Mutating a nanobody against 7,8-dihydroneopterin aldolase

Target, 7,8-dihydroneopterin aldolase: MSAARAGLKRSPAPRRTEGSGDFVVVRLKGMRFWGHHGVGSAERSHAQPIDVDLEVHCDASRAARSDALTDAVDYHKLFEICGEIVAHRSFHLLEALARAIIDAVWRADCVREVTVRVRKPRLFDGATPEIEMRRQRPR

Starting nanobody: DVQLVESGGGLVQPGGSLRLSCAASESIASIFQLAWYRQGPGEQRELVAVILPGGSTAYADSVKGRFTISRDNAKNMVYLLMSNLRPEDTAVYYCNRNSLLPWGQGTQVTVSS

Modelled complex:
Amino acid sequence: MSAARAGLKRSPAPRRTEGSGDFVVVRLKGMRFWGHHGVGSAERSHAQPIDVDLEVHCDASRAARSDALTDAVDYHKLFEICGEIVAHRSFHLLEALARAIIDAVWRADCVREVTVRVRKPRLFDGATPEIEMRRQRPR
Amino acid sequence: DVQLVESGGGLVQPGGSLRLSCAASESIASIFQLAWYRQGPGEQRELVAVILPGGSTAYADSVKGRFTISRDNAKNMVYLLMSNLRPEDTAVYYCNRNSLLPWGQGTQVTVSS
């Protein structure tokens, strides 16, 4: 070890610099789950396919520095969150389903933005209704 | 993570029946859905049947009325009862909790006269 490293000036940390740090976007696309969702009771009485896309923007500075799995966004956990909500909950509106997914993902400390898309594949004679919901922290 | 092992495949005549089994290495009671998939020669893998924790099921149109998915949480087993089999049902059958996890070896079902 060299004493030259002990003489380094402090890291620049300008207040106006962007959220300086390594950011990542974790994307899970095309996840298909089954659940009981919809406005009508007949629709909710059958398990139907629900497709989910999830995009999570995280500050990855700690994970990149530490190389520790506990500091990183675990896409297996994200998949489980989406699947459990679709399978165990029942919502009238896709917006409510999307919000429930966002609320659960939002609990992770590194998360700065979440986008979720939910679809009922081929509900309208081949057409697919989709909603997209996004939440982001103030800067 | 849970391991799922398929068995029960074989050669069967058209119109016959076969029951596939999927053994889990740990409890399946909390798994939000389990499914059977199949892949025929030169084809993409397709969903055949799904079962939810509450017992609700869904099926591909091509197998509705002929196939039945079930689960036995006490034995950590998922089953696919296949009836009135057709040559088009010939495929390797896979059990999976979802398509994100690695696929097992599967079990071959061959329907031929």

The site combines a target strand bearing R32, F33 and W34, a helical face running from H76 to H88, and loop residues including H36 and A47. At the start, nanobody L47, V50 and L52 gather around target W34, while nanobody F32 lies between target F33 and the helix. Residues are numbered sequentially along each chain, without an antibody numbering scheme, and all mutations are in the nanobody.

Every structure and binding outcome here is a computed prediction, with no affinity measurement behind it. Each step is made on, and compared with, the current lead, which is initially the starting nanobody.

Step 1. What does P53A/S56A/R97T do? Prediction: binding is much weaker. In the lead, CDR2 residue P53 rests against target H88, S56 hydrogen-bonds to target H36, and R97 in CDR3 forms a salt bridge with target E80. Alanine cannot make that hydrogen bond, and threonine has no charge. The variant has no reliable pose, and the three effects cannot be separated.

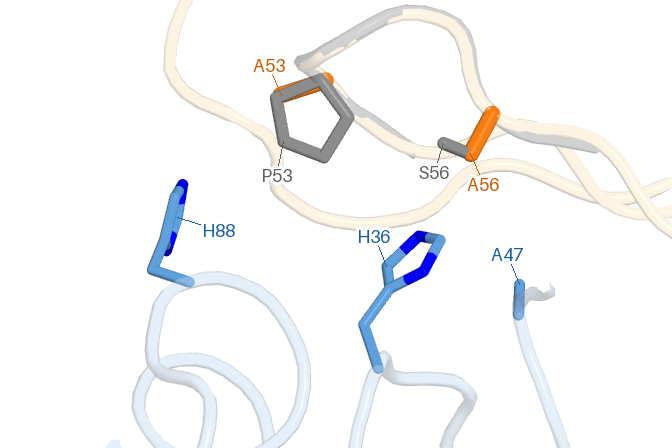
S56A and P53A laid onto the lead's pose near target H36, A47 and H88, with old side chains gray, new ones orange and target residues blue. Here and below, any dashes link polar atoms that lie close in one sampled model; some don't hold up in repeat predictions, and the text doesn't count them.

Step 2. How does A58I/N98H fare? Prediction: binding is essentially unchanged. In CDR2, I58 packs against target W34 and A47, which alanine only grazed. In CDR3, H98 keeps asparagine's contact with target F79, adds target M31 and F33, and hydrogen-bonds to the backbone of target R32. These added contacts leave the lack of gain unexplained, and the lead stays.

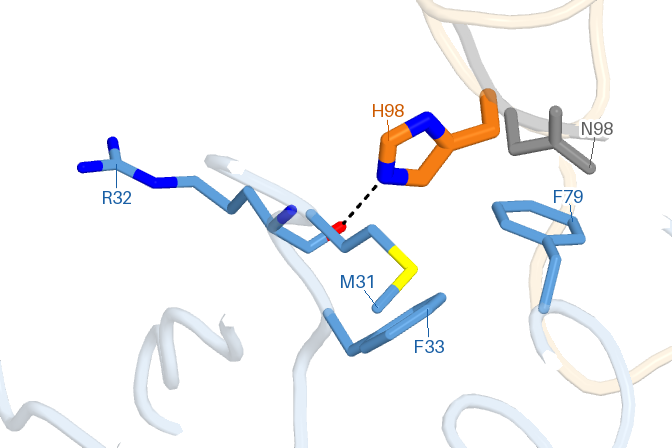
N98H beside target M31, R32, F33 and F79.

Step 3. What comes of F32R/Q33Y/L100M? Prediction: binding weakens sharply, with no dependable pose. In the lead, F32 of CDR1 covers target F33, E80, G83, E84 and A87, Q33 hydrogen-bonds to the backbone of target W34, and L100 of CDR3 touches target F79. Despite the nearby glutamates, arginine may be a poor substitute for a flat, nonpolar ring, though either other mutation could be responsible.

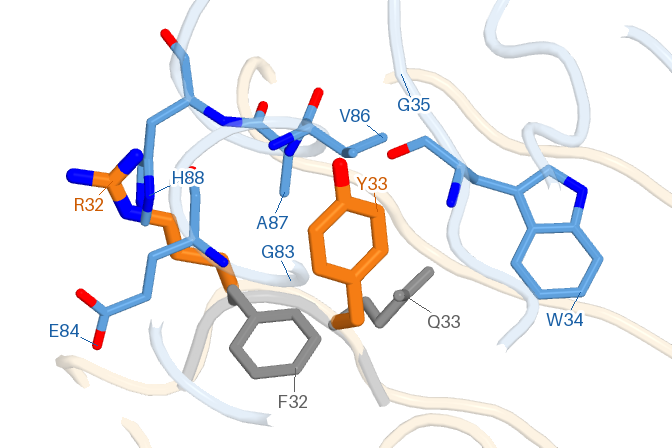
F32R and Q33Y laid onto the lead's pose near target W34, G83, E84 and A87.

Step 4. What about F32Y/L101F? Prediction: binding is weaker. Tyrosine adds a hydroxyl to the ring lying against the target helix, while phenylalanine replaces a CDR3 leucine with no consistent target contact. The hydroxyl may be awkward to bury, but the pose is too uncertain to tell which mutation matters.

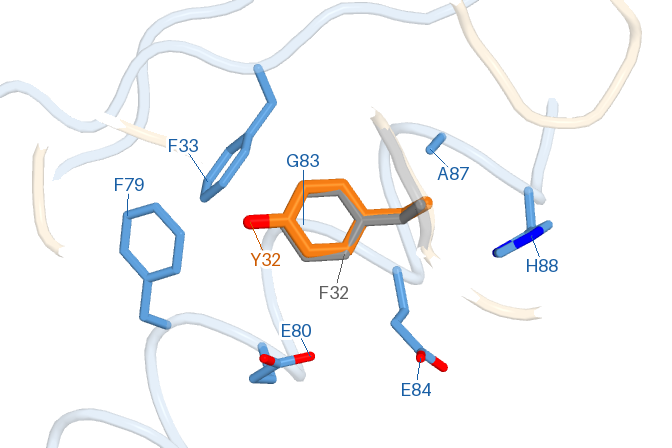
F32Y among target F33, F79, G83, E84 and A87.

Step 5. What happens with V50L alone? Prediction: binding is far weaker, and no trustworthy pose emerges. V50 in CDR2 packs against target W34. Leucine is also hydrophobic but is longer and branches differently, so the loss suggests a tight requirement for shape beside the tryptophan.

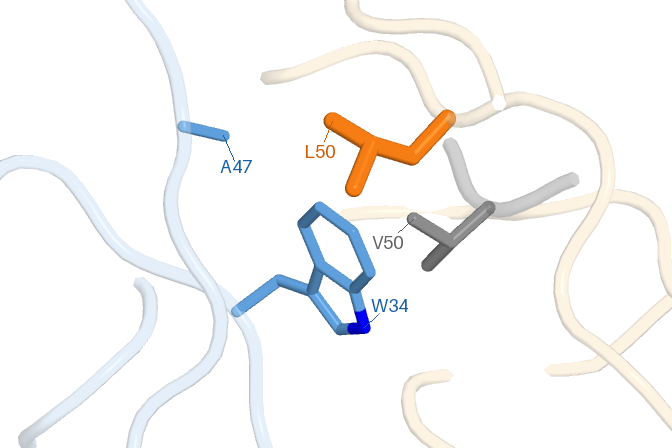
V50L beside target W34 and A47.

Step 6. How does L52E/A58I/L100D compare? Prediction: binding drops steeply, with no reliable pose. A58I was tolerated in step 2's combination. The other mutations put carboxylates where leucines met target W34 and F79. Removing such charges from water to face aromatic rings is costly, a plausible explanation, although neither is tested alone.

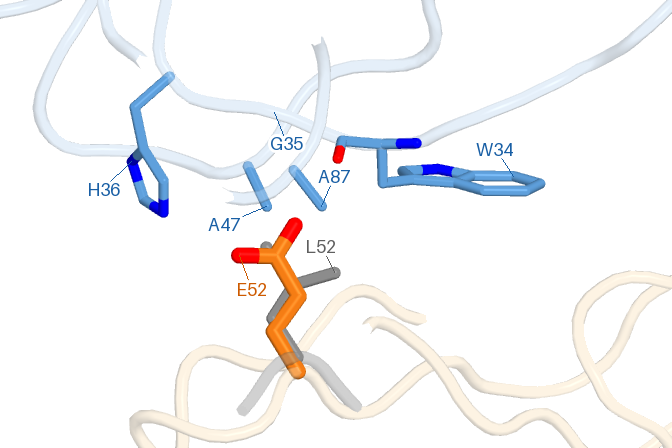
L52E laid onto the lead's pose near target W34, H36 and A47.

Step 7. What follows from F32Q/S56Y? Prediction: binding is greatly weakened. Glutamine removes the ring spanning target F33 and the helix, and tyrosine puts a bulky ring where serine bonded to target H36. Lost packing or crowding could each contribute, but there is no dependable pose to distinguish them.

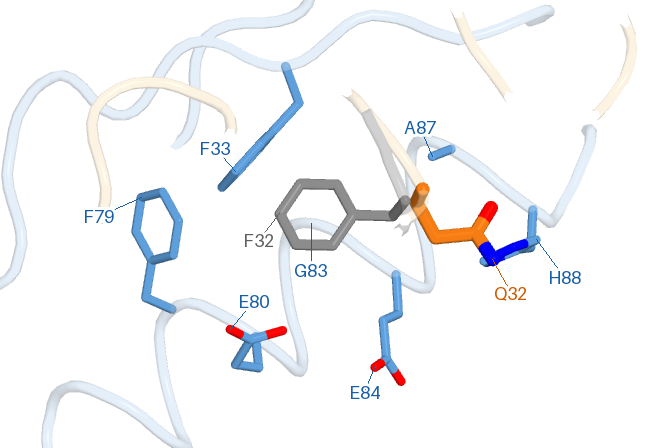
F32Q laid onto the lead's pose near target F33, G83, E84 and A87.

Step 8. What does N98H do by itself? Prediction: binding is stronger, and this becomes the current lead. Where asparagine touched target F79, histidine packs against both F33 and F79 and hydrogen-bonds to the backbone of target R32. Its polar ring seems suited to aromatic neighbors beside an exposed strand. Nanobody L101 also reaches target F79, while F32 loses target A87. The contrast with step 2 suggests that A58I offset the benefit there.

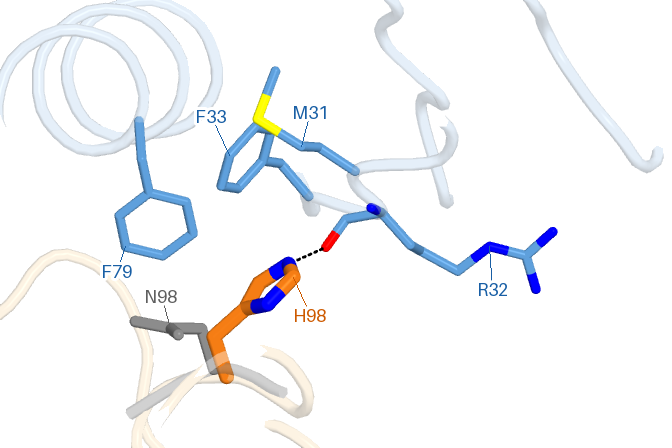
N98H with target M31, R32, F33 and F79.

Step 9. With H98 in place, what does F32Y/A58G do? Prediction: binding is much weaker, and the pose is unresolved. In this lead, F32 touches target F33, F79, E80, G83 and E84, and A58 touches target W34. Glycine removes that small contact and loosens the backbone, so the tyrosine hydroxyl is only one possible cause.

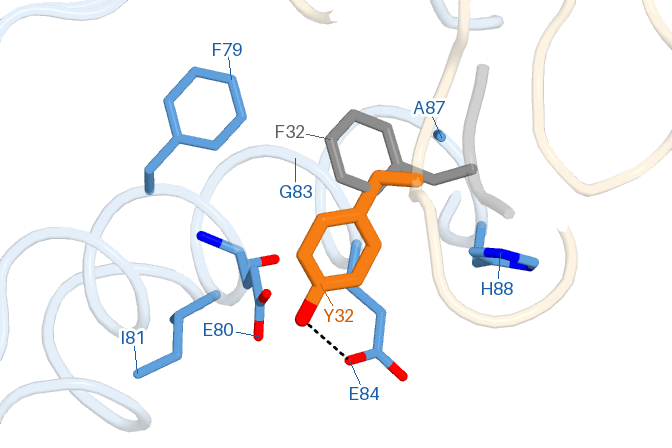
F32Y near target F79, E80, G83 and E84.

Step 10. What is the effect of F32N/Q33I/V50I? Prediction: binding falls off heavily, with no credible pose. Asparagine gives up the broad ring contact at 32. Isoleucine replaces both Q33, now resting on target F33, and V50, next to target W34. Any of these could disturb the fit along the target strand.

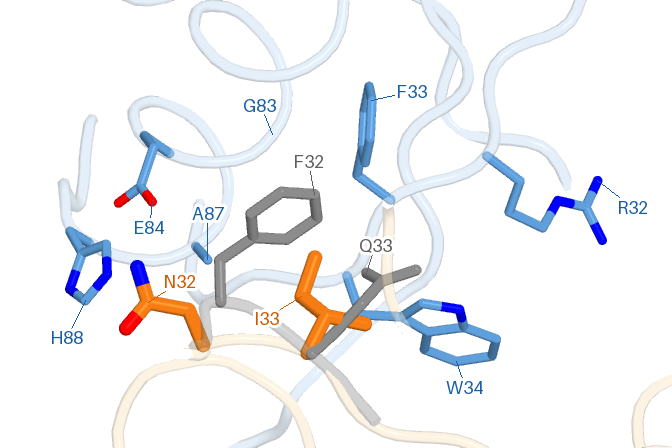
F32N and Q33I laid onto the lead's pose near target F33, W34, G83 and E84.

Step 11. What does L100V change? Prediction: binding is weaker. L100 only brushes target M31 and F79, and the shorter valine makes no lasting contact. Nanobody H98 also loses target F33, and L101 loses target F79. Leucine may therefore help seat the whole CDR3 loop.

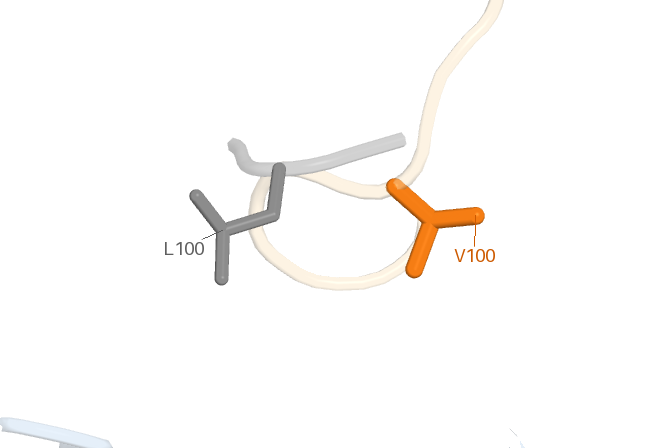
L100V with the old nanobody laid onto the new pose, and no target residue close enough to draw.

Step 12. How does L52Y turn out? Prediction: binding is far weaker, with no reliable pose. L52 packs against target W34. Tyrosine could in principle stack on a tryptophan, but its larger, rigid ring and polar tip probably fit this space less well than leucine.

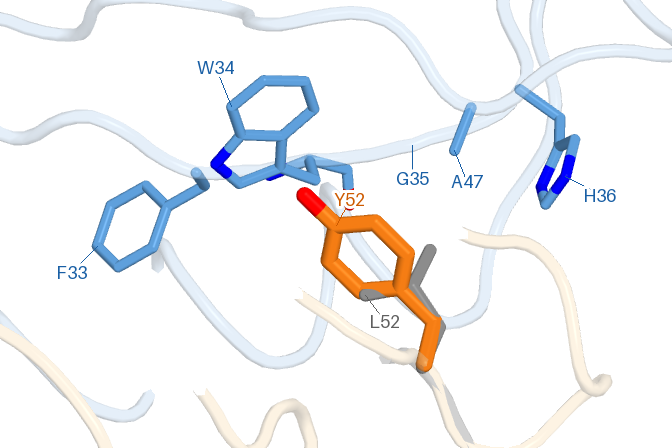
L52Y laid onto the lead's pose near target F33, W34 and H36.

Step 13. And F32Y/Q33Y? Prediction: binding weakens severely. Both original residues touch target F33, and two adjacent tyrosines may crowd it, though no dependable pose shows this. F32Y has now appeared in three unfavorable combinations, which casts suspicion on it without isolating its effect.

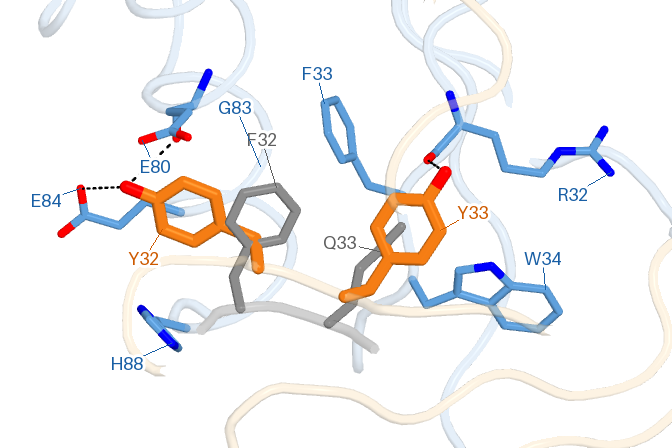
F32Y and Q33Y near target R32, F33, W34 and E84.

Step 14. What does V50Y bring? Prediction: binding is much weaker, again without a settled pose. A large aromatic replaces the valine against target W34. Together with V50L, this suggests there is little spare room at position 50.

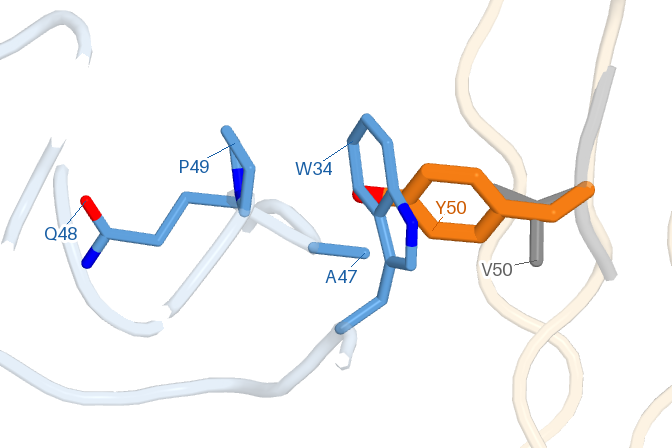
V50Y laid onto the lead's pose near target W34, A47 and P49.

Step 15. What happens with H98Q? Prediction: binding is weaker. Glutamine keeps the hydrogen bond to the target R32 backbone and the contact with target F79, but loses target F33. Nanobody L101 also leaves F79, while F32 and L52 gain target A87. The hydrogen bond alone seems insufficient, pointing to histidine's ring as the advantage over both amide side chains.

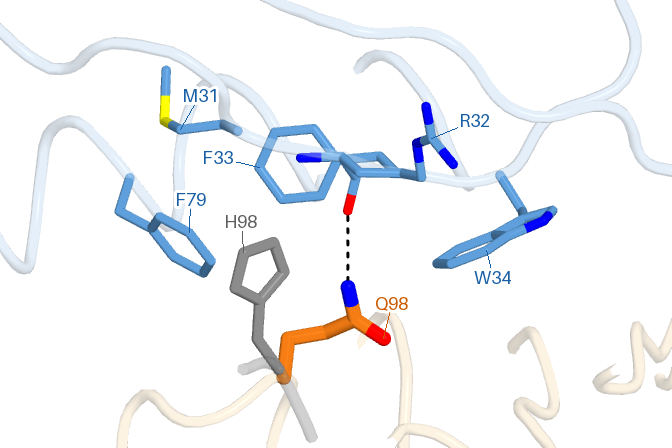
H98Q beside target R32, F33 and F79.

Step 16. What does S56E/A58I/L101F do? Prediction: binding is stronger, and all three mutations join H98 in the current lead. E56 keeps the hydrogen bond to target H36 and, with its longer reach, packs against target A47 and bonds to its backbone. I58 meets target W34, as alanine did, and F101 touches target H76 as well as F79. Nanobody L100 gains a backbone hydrogen bond to target H76, F32 regains target A87, and Q33 packs on target W34. Meanwhile H98 loses its bond to target R32 and its contact with target F33. Both edges of the interface seem better engaged, but no single mutation can be credited.

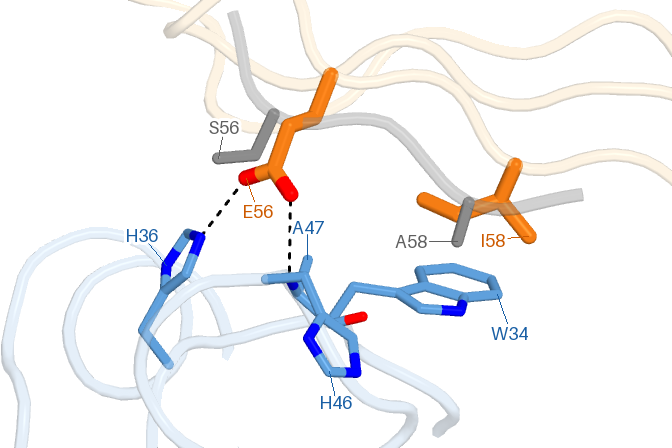
S56E and A58I with target W34, H36, H46 and A47.

Step 17. What results from S30G/P53S? Prediction: binding is stronger, and both mutations are kept. S53 hydrogen-bonds to target H88, which proline could only lean against. In CDR1, G30 skims target E84 just as serine did, and nanobody Q33 gains a hydrogen bond to the target R32 backbone. The new bonds or added loop flexibility may explain the gain, but the two mutations are not separated.

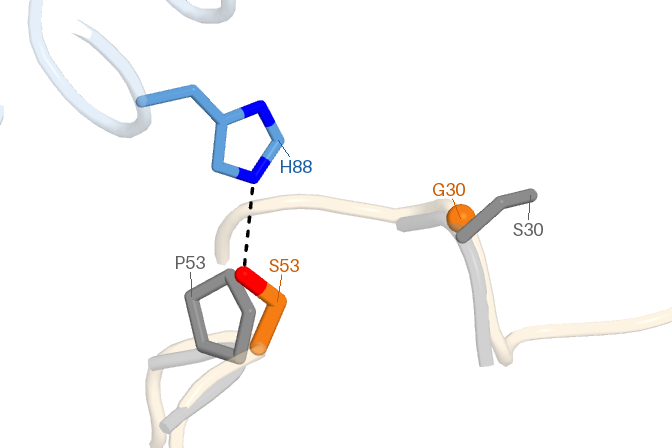
P53S and S30G, with target H88.

The best design carries S30G/P53S/S56E/A58I/N98H/L101F. Its predicted binding is far stronger than the start's, and its modelled interface is moderately confident.

Final nanobody: DVQLVESGGGLVQPGGSLRLSCAASESIAGIFQLAWYRQGPGEQRELVAVILSGGETIYADSVKGRFTISRDNAKNMVYLLMSNLRPEDTAVYYCNRHSLFPWGQGTQVTVSS

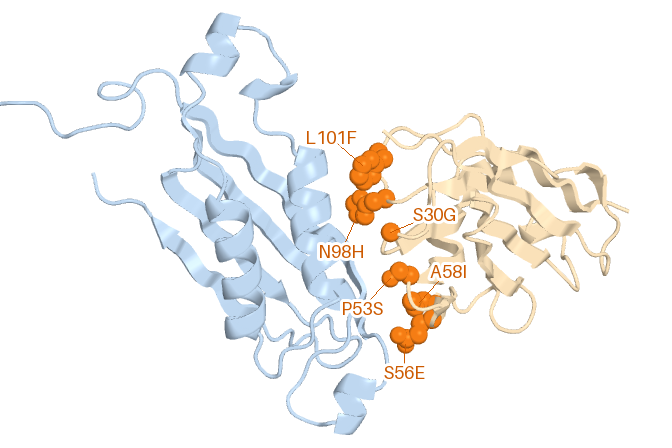
The whole final complex, with the target pale blue, the nanobody pale orange and side chains that differ from the start as orange spheres.

What does this target want from a binder? The predictions favor close-fitting cover for its aromatic residues. Around target W34, that means aliphatic side chains at nanobody positions 47, 50, 52 and 58, especially valine at 50 and leucine at 52. Around target F79, they favor histidine at 98 and leucine at 100, with phenylalanine at 101 supported only in combination. Nanobody F32 spans target F33 and the helix, and every variant replacing it fares worse, though each has other mutations too.

The favored design surrounds this packing with polar partners: nanobody Q33 for the target R32 backbone, S53 for target H88, E56 for target H36 and the A47 backbone, and R97 for target E80. The predictions argue against enlarging 50 or 52, shortening 100 or putting an amide at 98, and, less directly, against charges facing target W34 or F79.